# Interface mutations in a minibinder against a Streptomyces primase/polymerase domain protein

The binder covered a helix, several strands and the adjoining loops of its target, a DNA primase/polymerase bifunctional N-terminal domain-containing protein from Streptomyces. This surface mixed aromatic and aliphatic side chains with charged ones.

Target sequence: MSIAPEAVRREAVAAWLAGSLNRPRNAHQEWTAYGVALLALGRRFSAVRLAEELVRAAARSTDTAAVNNALHGPVIHDPRGQWFYALVPSAPPVQDLGPYAAHLGLGCYLGVPRVSDNRPDRLASYWVIPPSAPGALCDPDRVIGLIEAGSAALGEGGASG

Starting sequence of the 88-residue minibinder: MKKEEIVKKVKEFVKKEYGVTEMSLILFKDGDARVVNVFFKDGEYVRAFVVIVDEEKKTVYKANSTDGHIKASLAKISLDTVTDNEED

All structures and changes in binding were computed, and none was checked by experiment. Each mutant was made from the running best. Mutated residues belong to the binder, and the partners they contact belong to the target.

## N37L/A63D

Binder Asn37, on the second strand, hydrogen-bonded to target Glu30 and touched Leu38, while loop residue Ala63 rested against target Tyr109. N37L/A63D was predicted to weaken binding greatly. The mutant could not be placed reliably on the target, so its contacts were unknown. Losing a hydrogen-bond donor or putting a carboxylate beside an aromatic ring could have been responsible.

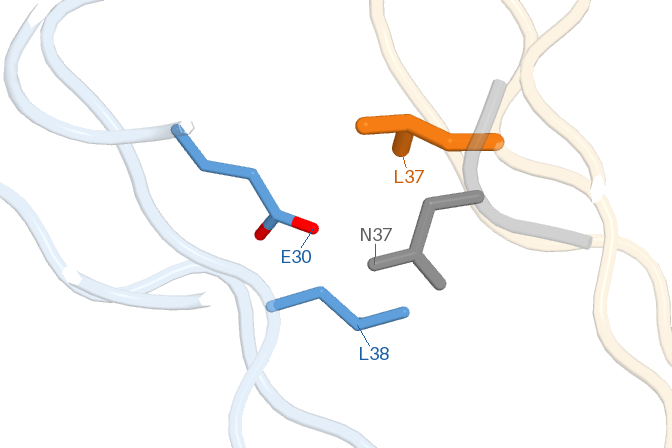
N37L beside target Glu30 and Leu38, with the old side chain gray, the new one orange and target residues blue. These views use one predicted model apiece and draw its polar contacts as dashes; the text follows the consensus of the predictions, so the two can differ.

## F39Y/R47M

Phe39 lay against target Glu30, Tyr34, Val36 and Leu38, and Arg47 sat near the like-charged Arg80. F39Y/R47M was predicted to be neutral and was not kept. Tyr39 hydrogen-bonded to Glu30 but left Val36, while Met47 only grazed Arg80. Neither the added hydroxyl nor the removed charge brought an evident gain.

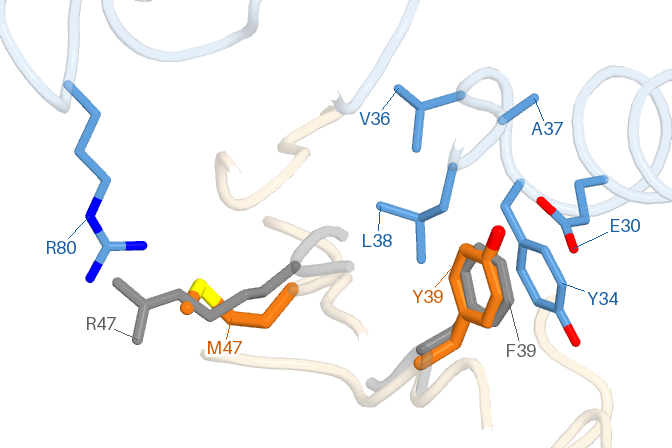
F39Y/R47M with target Glu30, Tyr34, Val36, Leu38 and Arg80.

## V50A/I77E

Val50, on the third strand, touched target Leu38 and Tyr109, and loop residue Ile77 touched Tyr34. V50A/I77E was computed to be favorable and became the running best. Ala50 kept only Tyr109, which binder Val35 now also reached. Glu77 met target Ala33, and binder Lys76 gained a backbone hydrogen bond to that alanine. A polar residue may have helped this loop settle against the helix.

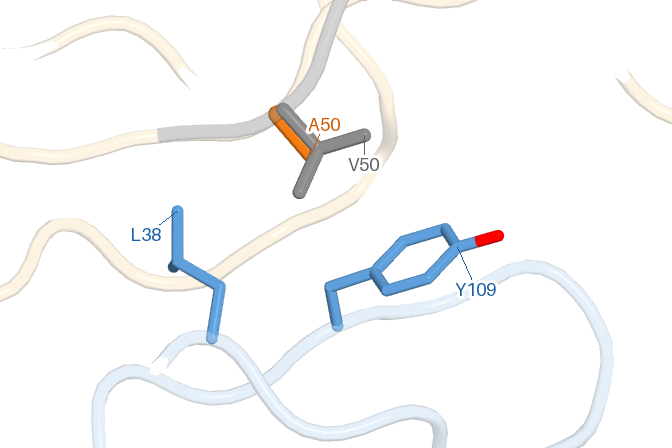
V50A with target Leu38 and Tyr109.

## T66S/H69T

Loop residue Thr66 contacted target Tyr85 and Leu110, while strand residue His69 hydrogen-bonded to Asp78 and touched Arg80. Predicted binding was stronger with T66S/H69T, and both mutations were carried forward. Both positions kept their backbone bonds to the target. Ser66 added a hydrogen bond to Tyr85, Thr69 made one to Arg80, and binder Asp67 formed a salt bridge with that arginine. The smaller side chains possibly let these polar groups meet.

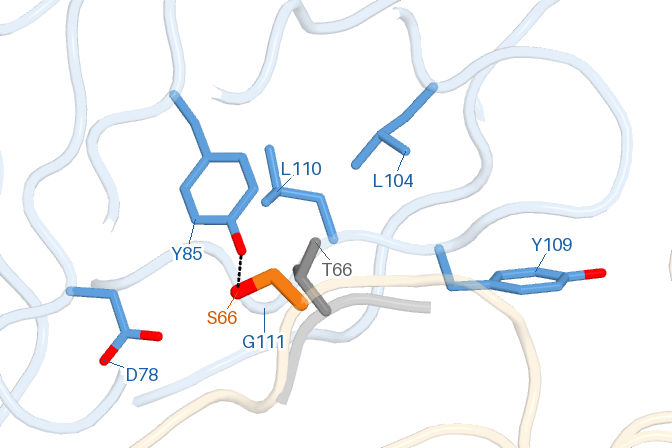
T66S with target Tyr85, Tyr109, Leu110 and Gly111.

## F39I/S65W

F39I/S65W replaced the ring lying on target Glu30, Tyr34 and Leu38 and a loop serine touching Tyr109. It was predicted to be highly damaging. Ile39 retained only Tyr34, Trp65 lay on Arg49 and Trp83 instead, and binder Ser66 lost Tyr85. Reduced coverage of the helix and excess bulk in the loop were both plausible causes.

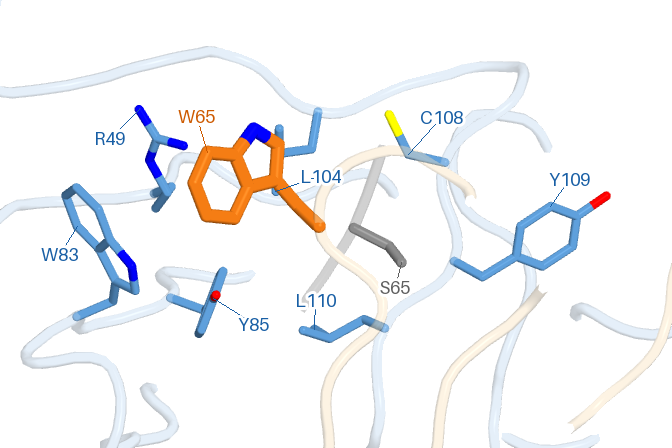
S65W with target Arg49, Trp83, Tyr85 and Tyr109.

## N64P/K76H

In the binder's loops, Asn64 touched target Cys108 and Lys76 bonded to Ala33 through its backbone. N64P/K76H was predicted to be tolerated but was not adopted. Pro64 made only glancing contacts, and His76 kept the bond, as expected of a main-chain interaction. Binder Ser66 lost its hydrogen bond to Tyr85, suggesting that this bond was dispensable.

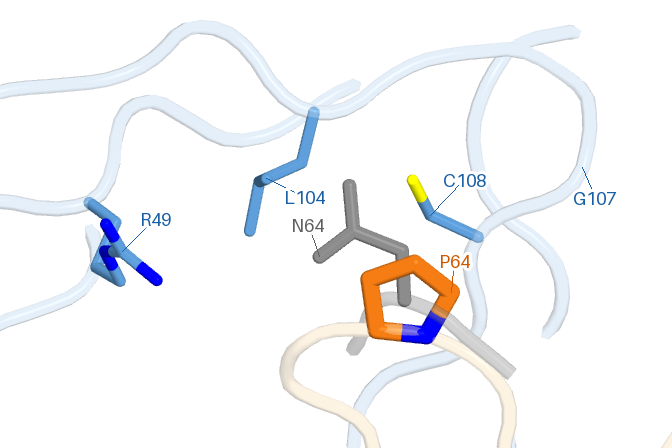
N64P with target Arg49, Leu104, Gly107 and Cys108.

## N37R/K71N

Asn37 hydrogen-bonded to target Glu30, and strand residue Lys71 formed a salt bridge with Asp121. N37R/K71N was computed to be strongly unfavorable. Arg37 paired with Glu30 and bonded to the Leu38 backbone, but Asn71 lost Asp121. Either the new salt bridge did not repay the old one, or arginine fitted less well than its contacts implied.

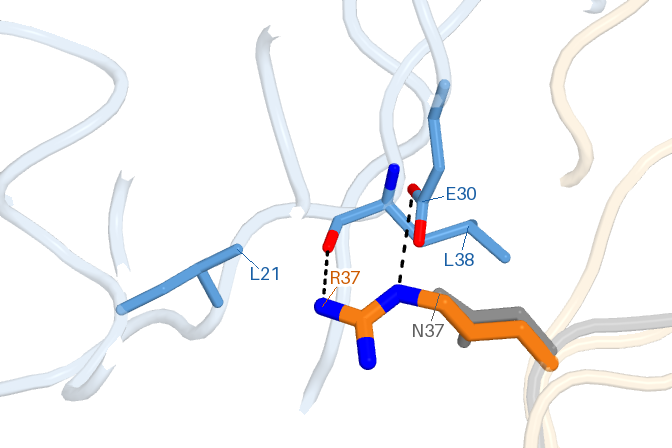
N37R with target Leu21, Glu30 and Leu38.

## N37I/T69Q

N37I/T69Q changed the residues hydrogen-bonded to target Glu30 and Arg80, respectively. Predicted binding was weaker. Gln69 kept the Arg80 bond and added contact with Leu123, whereas Ile37 touched only Leu38. Depriving the Glu30 carboxylate of its donor seemed the likelier cost.

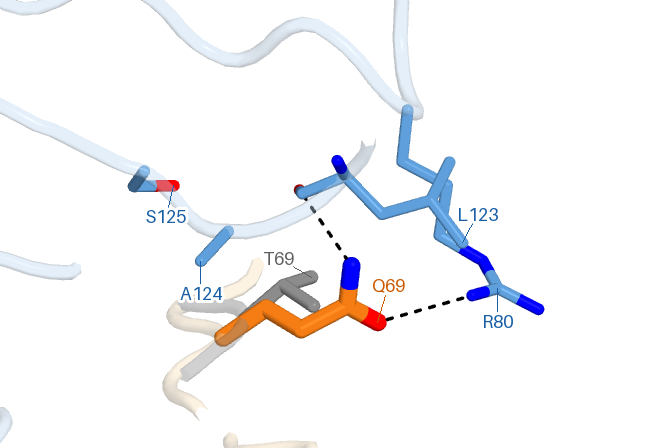
T69Q with target Arg80, Leu123, Ala124 and Ser125.

## Y45N/N85D

Tyr45, on the third strand, hydrogen-bonded to target Asp121 and covered Leu123 and Ala124. Near the binder's C-terminus, Asn85 bonded to Arg23, Asn26 and Gln29. Y45N/N85D was predicted to be severely deleterious. Asn45 reached only Leu123, and Asp85 scarcely met the former partners. The loss of the ring's reach, of the amide donor at 85, or of both probably mattered.

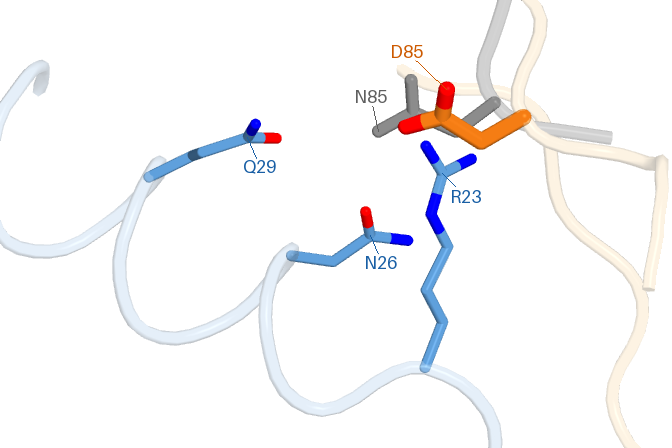
N85D with target Arg23, Asn26 and Gln29.

## T69Y/I70T

Thr69 bonded to target Arg80 and touched Ala124, while its neighbor Ile70 lay on Tyr34 and Val36. T69Y/I70T was predicted to strengthen binding and became the running best. Tyr69 rested against Arg80 and Leu123, Thr70 contacted Gly35 and Val36, and binder Leu74 reached Arg114. The strand may have seated better, although the two contributions were not separated.

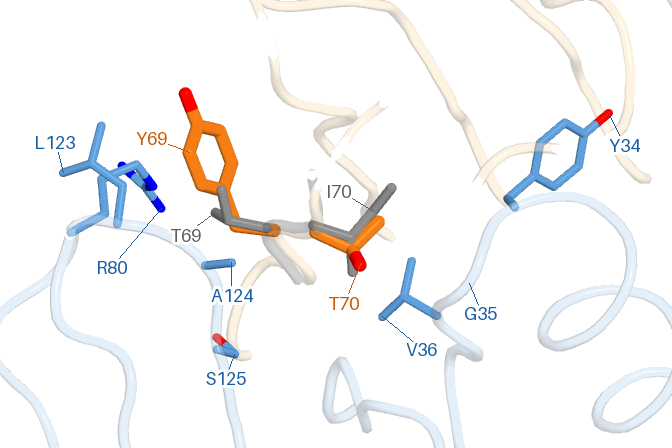
T69Y/I70T with target Tyr34, Gly35, Val36, Arg80 and Leu123.

## N37S/A50V

Asn37 contacted target Glu30 and Leu38, and Ala50 touched Tyr109. N37S/A50V left predicted binding about the same, and the running best stood. Ser37 preserved the Glu30 hydrogen bond, while Val50 took over contact with Leu38. A small, neutral donor therefore appeared sufficient at 37, at least alongside valine.

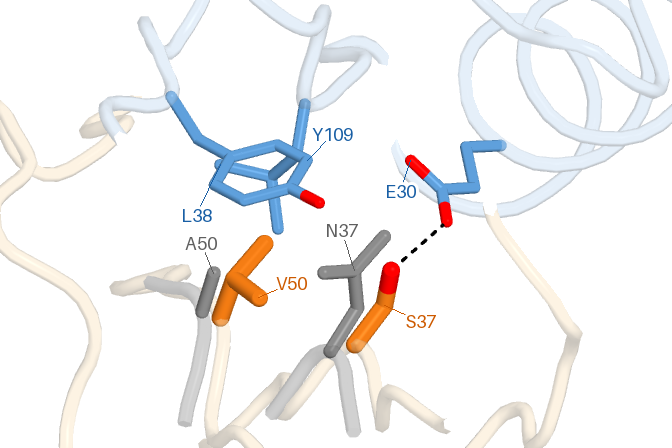
N37S/A50V with target Glu30, Leu38 and Tyr109.

## Y45E/S65M

Tyr45 engaged target Asp121, Leu123 and Ala124, and Ser65 sat against Tyr109. Y45E/S65M was computed to be unfavorable. Glu45 gave up Asp121 and Ala124 and paired with Arg80, which lost its salt bridge to binder Asp67. Met65 left Tyr109 for Arg49 and Leu104. The new contacts apparently did not replace those of the ring and the compact loop.

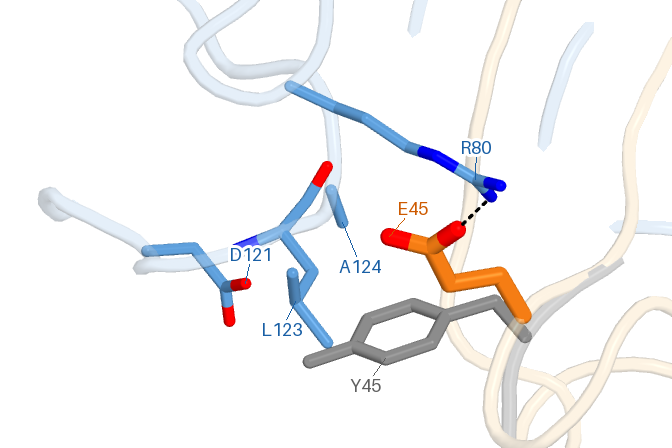
Y45E with target Arg80, Asp121, Leu123 and Ala124.

## Y69H/E77I

Y69H/E77I restored two starting residues, replacing the tyrosine on target Arg80 and Leu123 and the glutamate on Ala33 and Tyr34. The pair was predicted to weaken binding. His69 regained Asp78 but lost Leu123, and Ile77 lacked the glutamate's backbone bond to Ala33. This was consistent with a polar residue at 77 helping to position the loop, though histidine may also have contributed.

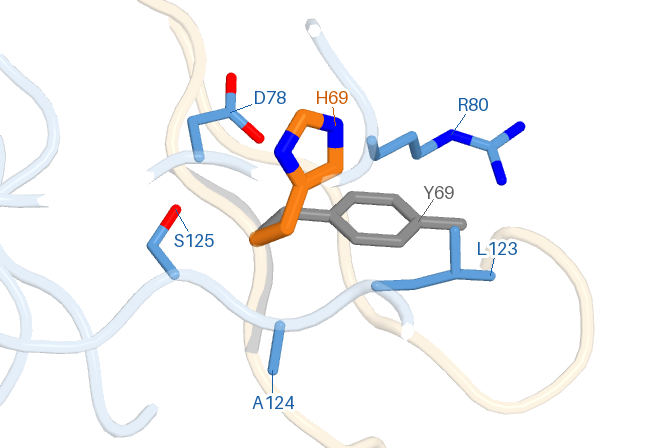
Y69H with target Asp78, Arg80, Leu123 and Ser125.

## F28M/R47I

Phe28, on the first strand, only brushed target Asn26 and Tyr109, and Arg47 remained near Arg80. F28M/R47I was predicted to be neutral and was set aside. Met28 leaned on Asn26, and Ile47 hardly reached Arg80. Removing the positive charge again brought no evident benefit, so any repulsion was probably small.

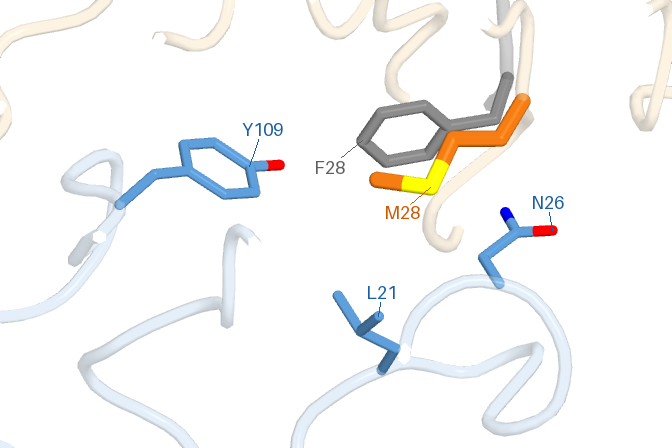
F28M with target Leu21, Asn26 and Tyr109.

## S24V/F39N

Ser24, on the first strand, hydrogen-bonded to target Tyr34, which Phe39 covered along with Glu30 and Val36. With S24V/F39N, predicted binding was much weaker. Val24 touched Tyr34 but had no hydroxyl to bond with it, and Asn39 was almost out of contact. The helix had likely lost both polar and hydrophobic support.

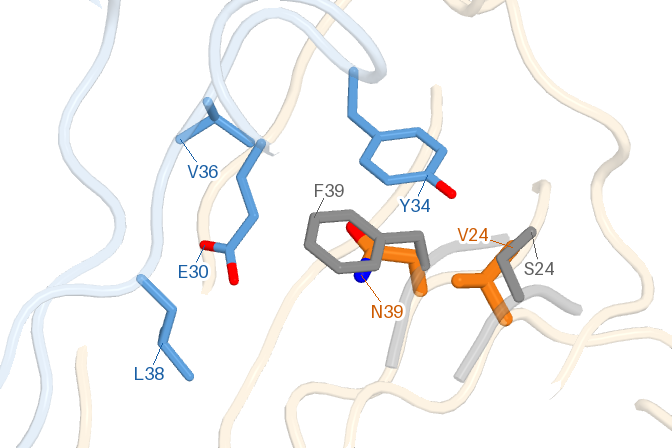
S24V/F39N with target Glu30, Tyr34, Val36 and Leu38.

## S65I/S66L

Ser65 touched target Tyr109, while Ser66 hydrogen-bonded to Tyr85 and paired with the backbone of Tyr109 and Gly111. S65I/S66L was predicted to be very damaging. Both new side chains found nonpolar contacts, but Leu66 made none of those hydrogen bonds. Added bulk probably kept the loop from pairing with the target strand.

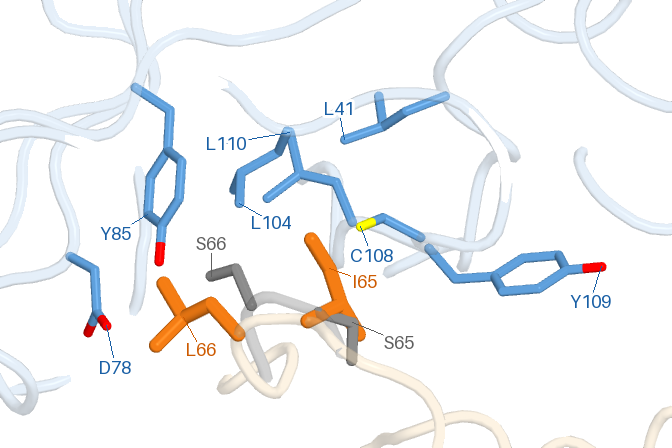
S65I/S66L with target Tyr85, Cys108, Tyr109 and Leu110.

## N37G/G68N

Asn37 bonded to target Glu30, while strand residue Gly68 lay just within reach of Val36 and Gly111. N37G/G68N was predicted to be deleterious. Gly37 lost Glu30. Asn68 bonded to Gly111 and Ser125, but binder Ser66 lost its own bond to Gly111, and binder Ser24 its bond to Tyr34. These losses seemingly outweighed the gains.

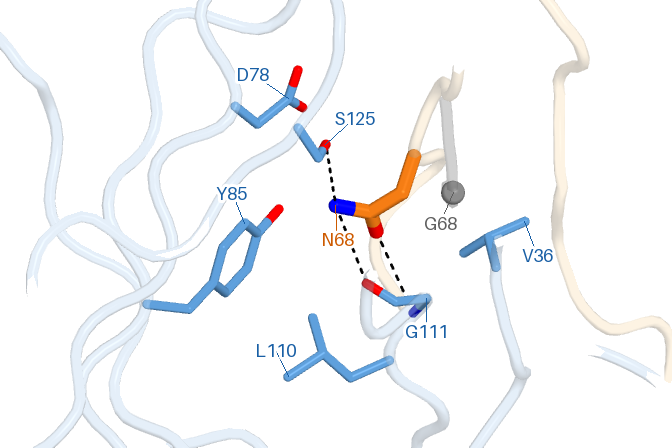
G68N with target Val36, Tyr85, Gly111 and Ser125.

## Y69T/E77K

Tyr69 rested on target Arg80 and Leu123, and Glu77 on Ala33 and Tyr34. Y69T/E77K was predicted to be tolerated but was not retained. Thr69 recovered its Arg80 hydrogen bond, and Lys77 touched both helix residues, though without the backbone bond. Neither a ring at 69 nor a negative charge at 77 appeared essential.

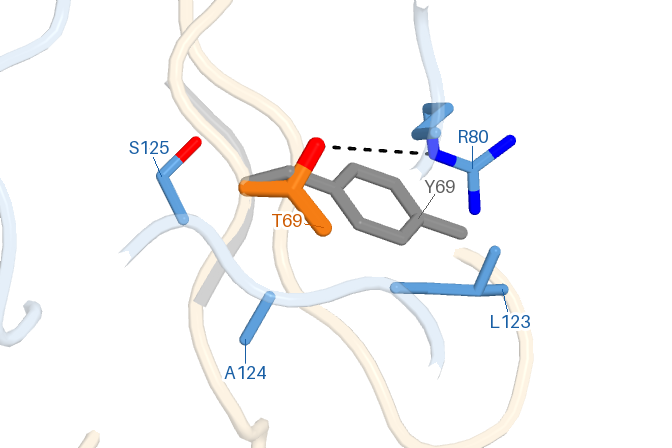
Y69T with target Arg80, Leu123, Ala124 and Ser125.

## V50A/T66S/H69Y/I70T/I77E

The best design overall carried these five mutations. Its predicted binding was much stronger than that of the start, and its interface was modelled with confidence.

Final sequence: MKKEEIVKKVKEFVKKEYGVTEMSLILFKDGDARVVNVFFKDGEYVRAFAVIVDEEKKTVYKANSSDGYTKASLAKESLDTVTDNEED

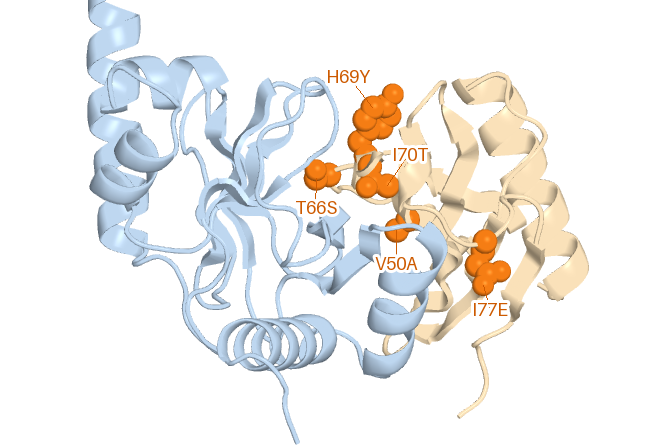
The final complex, with the target pale blue, the binder pale orange and side chains that differ from the start as orange spheres.

Because mutations came in pairs, preferences at single positions remained inferences. Against the target helix, the predictions favored an aromatic ring at binder position 39, serine at 24 for target Tyr34, and a small neutral donor, asparagine or serine, at 37 for target Glu30. They also favored a long polar residue of either charge at 77 and asparagine at 85.

Along the target strand bearing Tyr109, the predictions favored small residues at binder positions 63, 65, 66 and 68, with backbone pairing intact. Near target Asp121 and Leu123, they favored binder Tyr45 and Lys71, with tyrosine or threonine at 69 beside Thr70. Positions 28, 47, 50, 64 and 76 accepted the alternatives tried. The changes to avoid, by these predictions, were bulk at 65 and 66, loss of the rings at 39 and 45, and a hydrophobic residue, arginine or glycine at 37.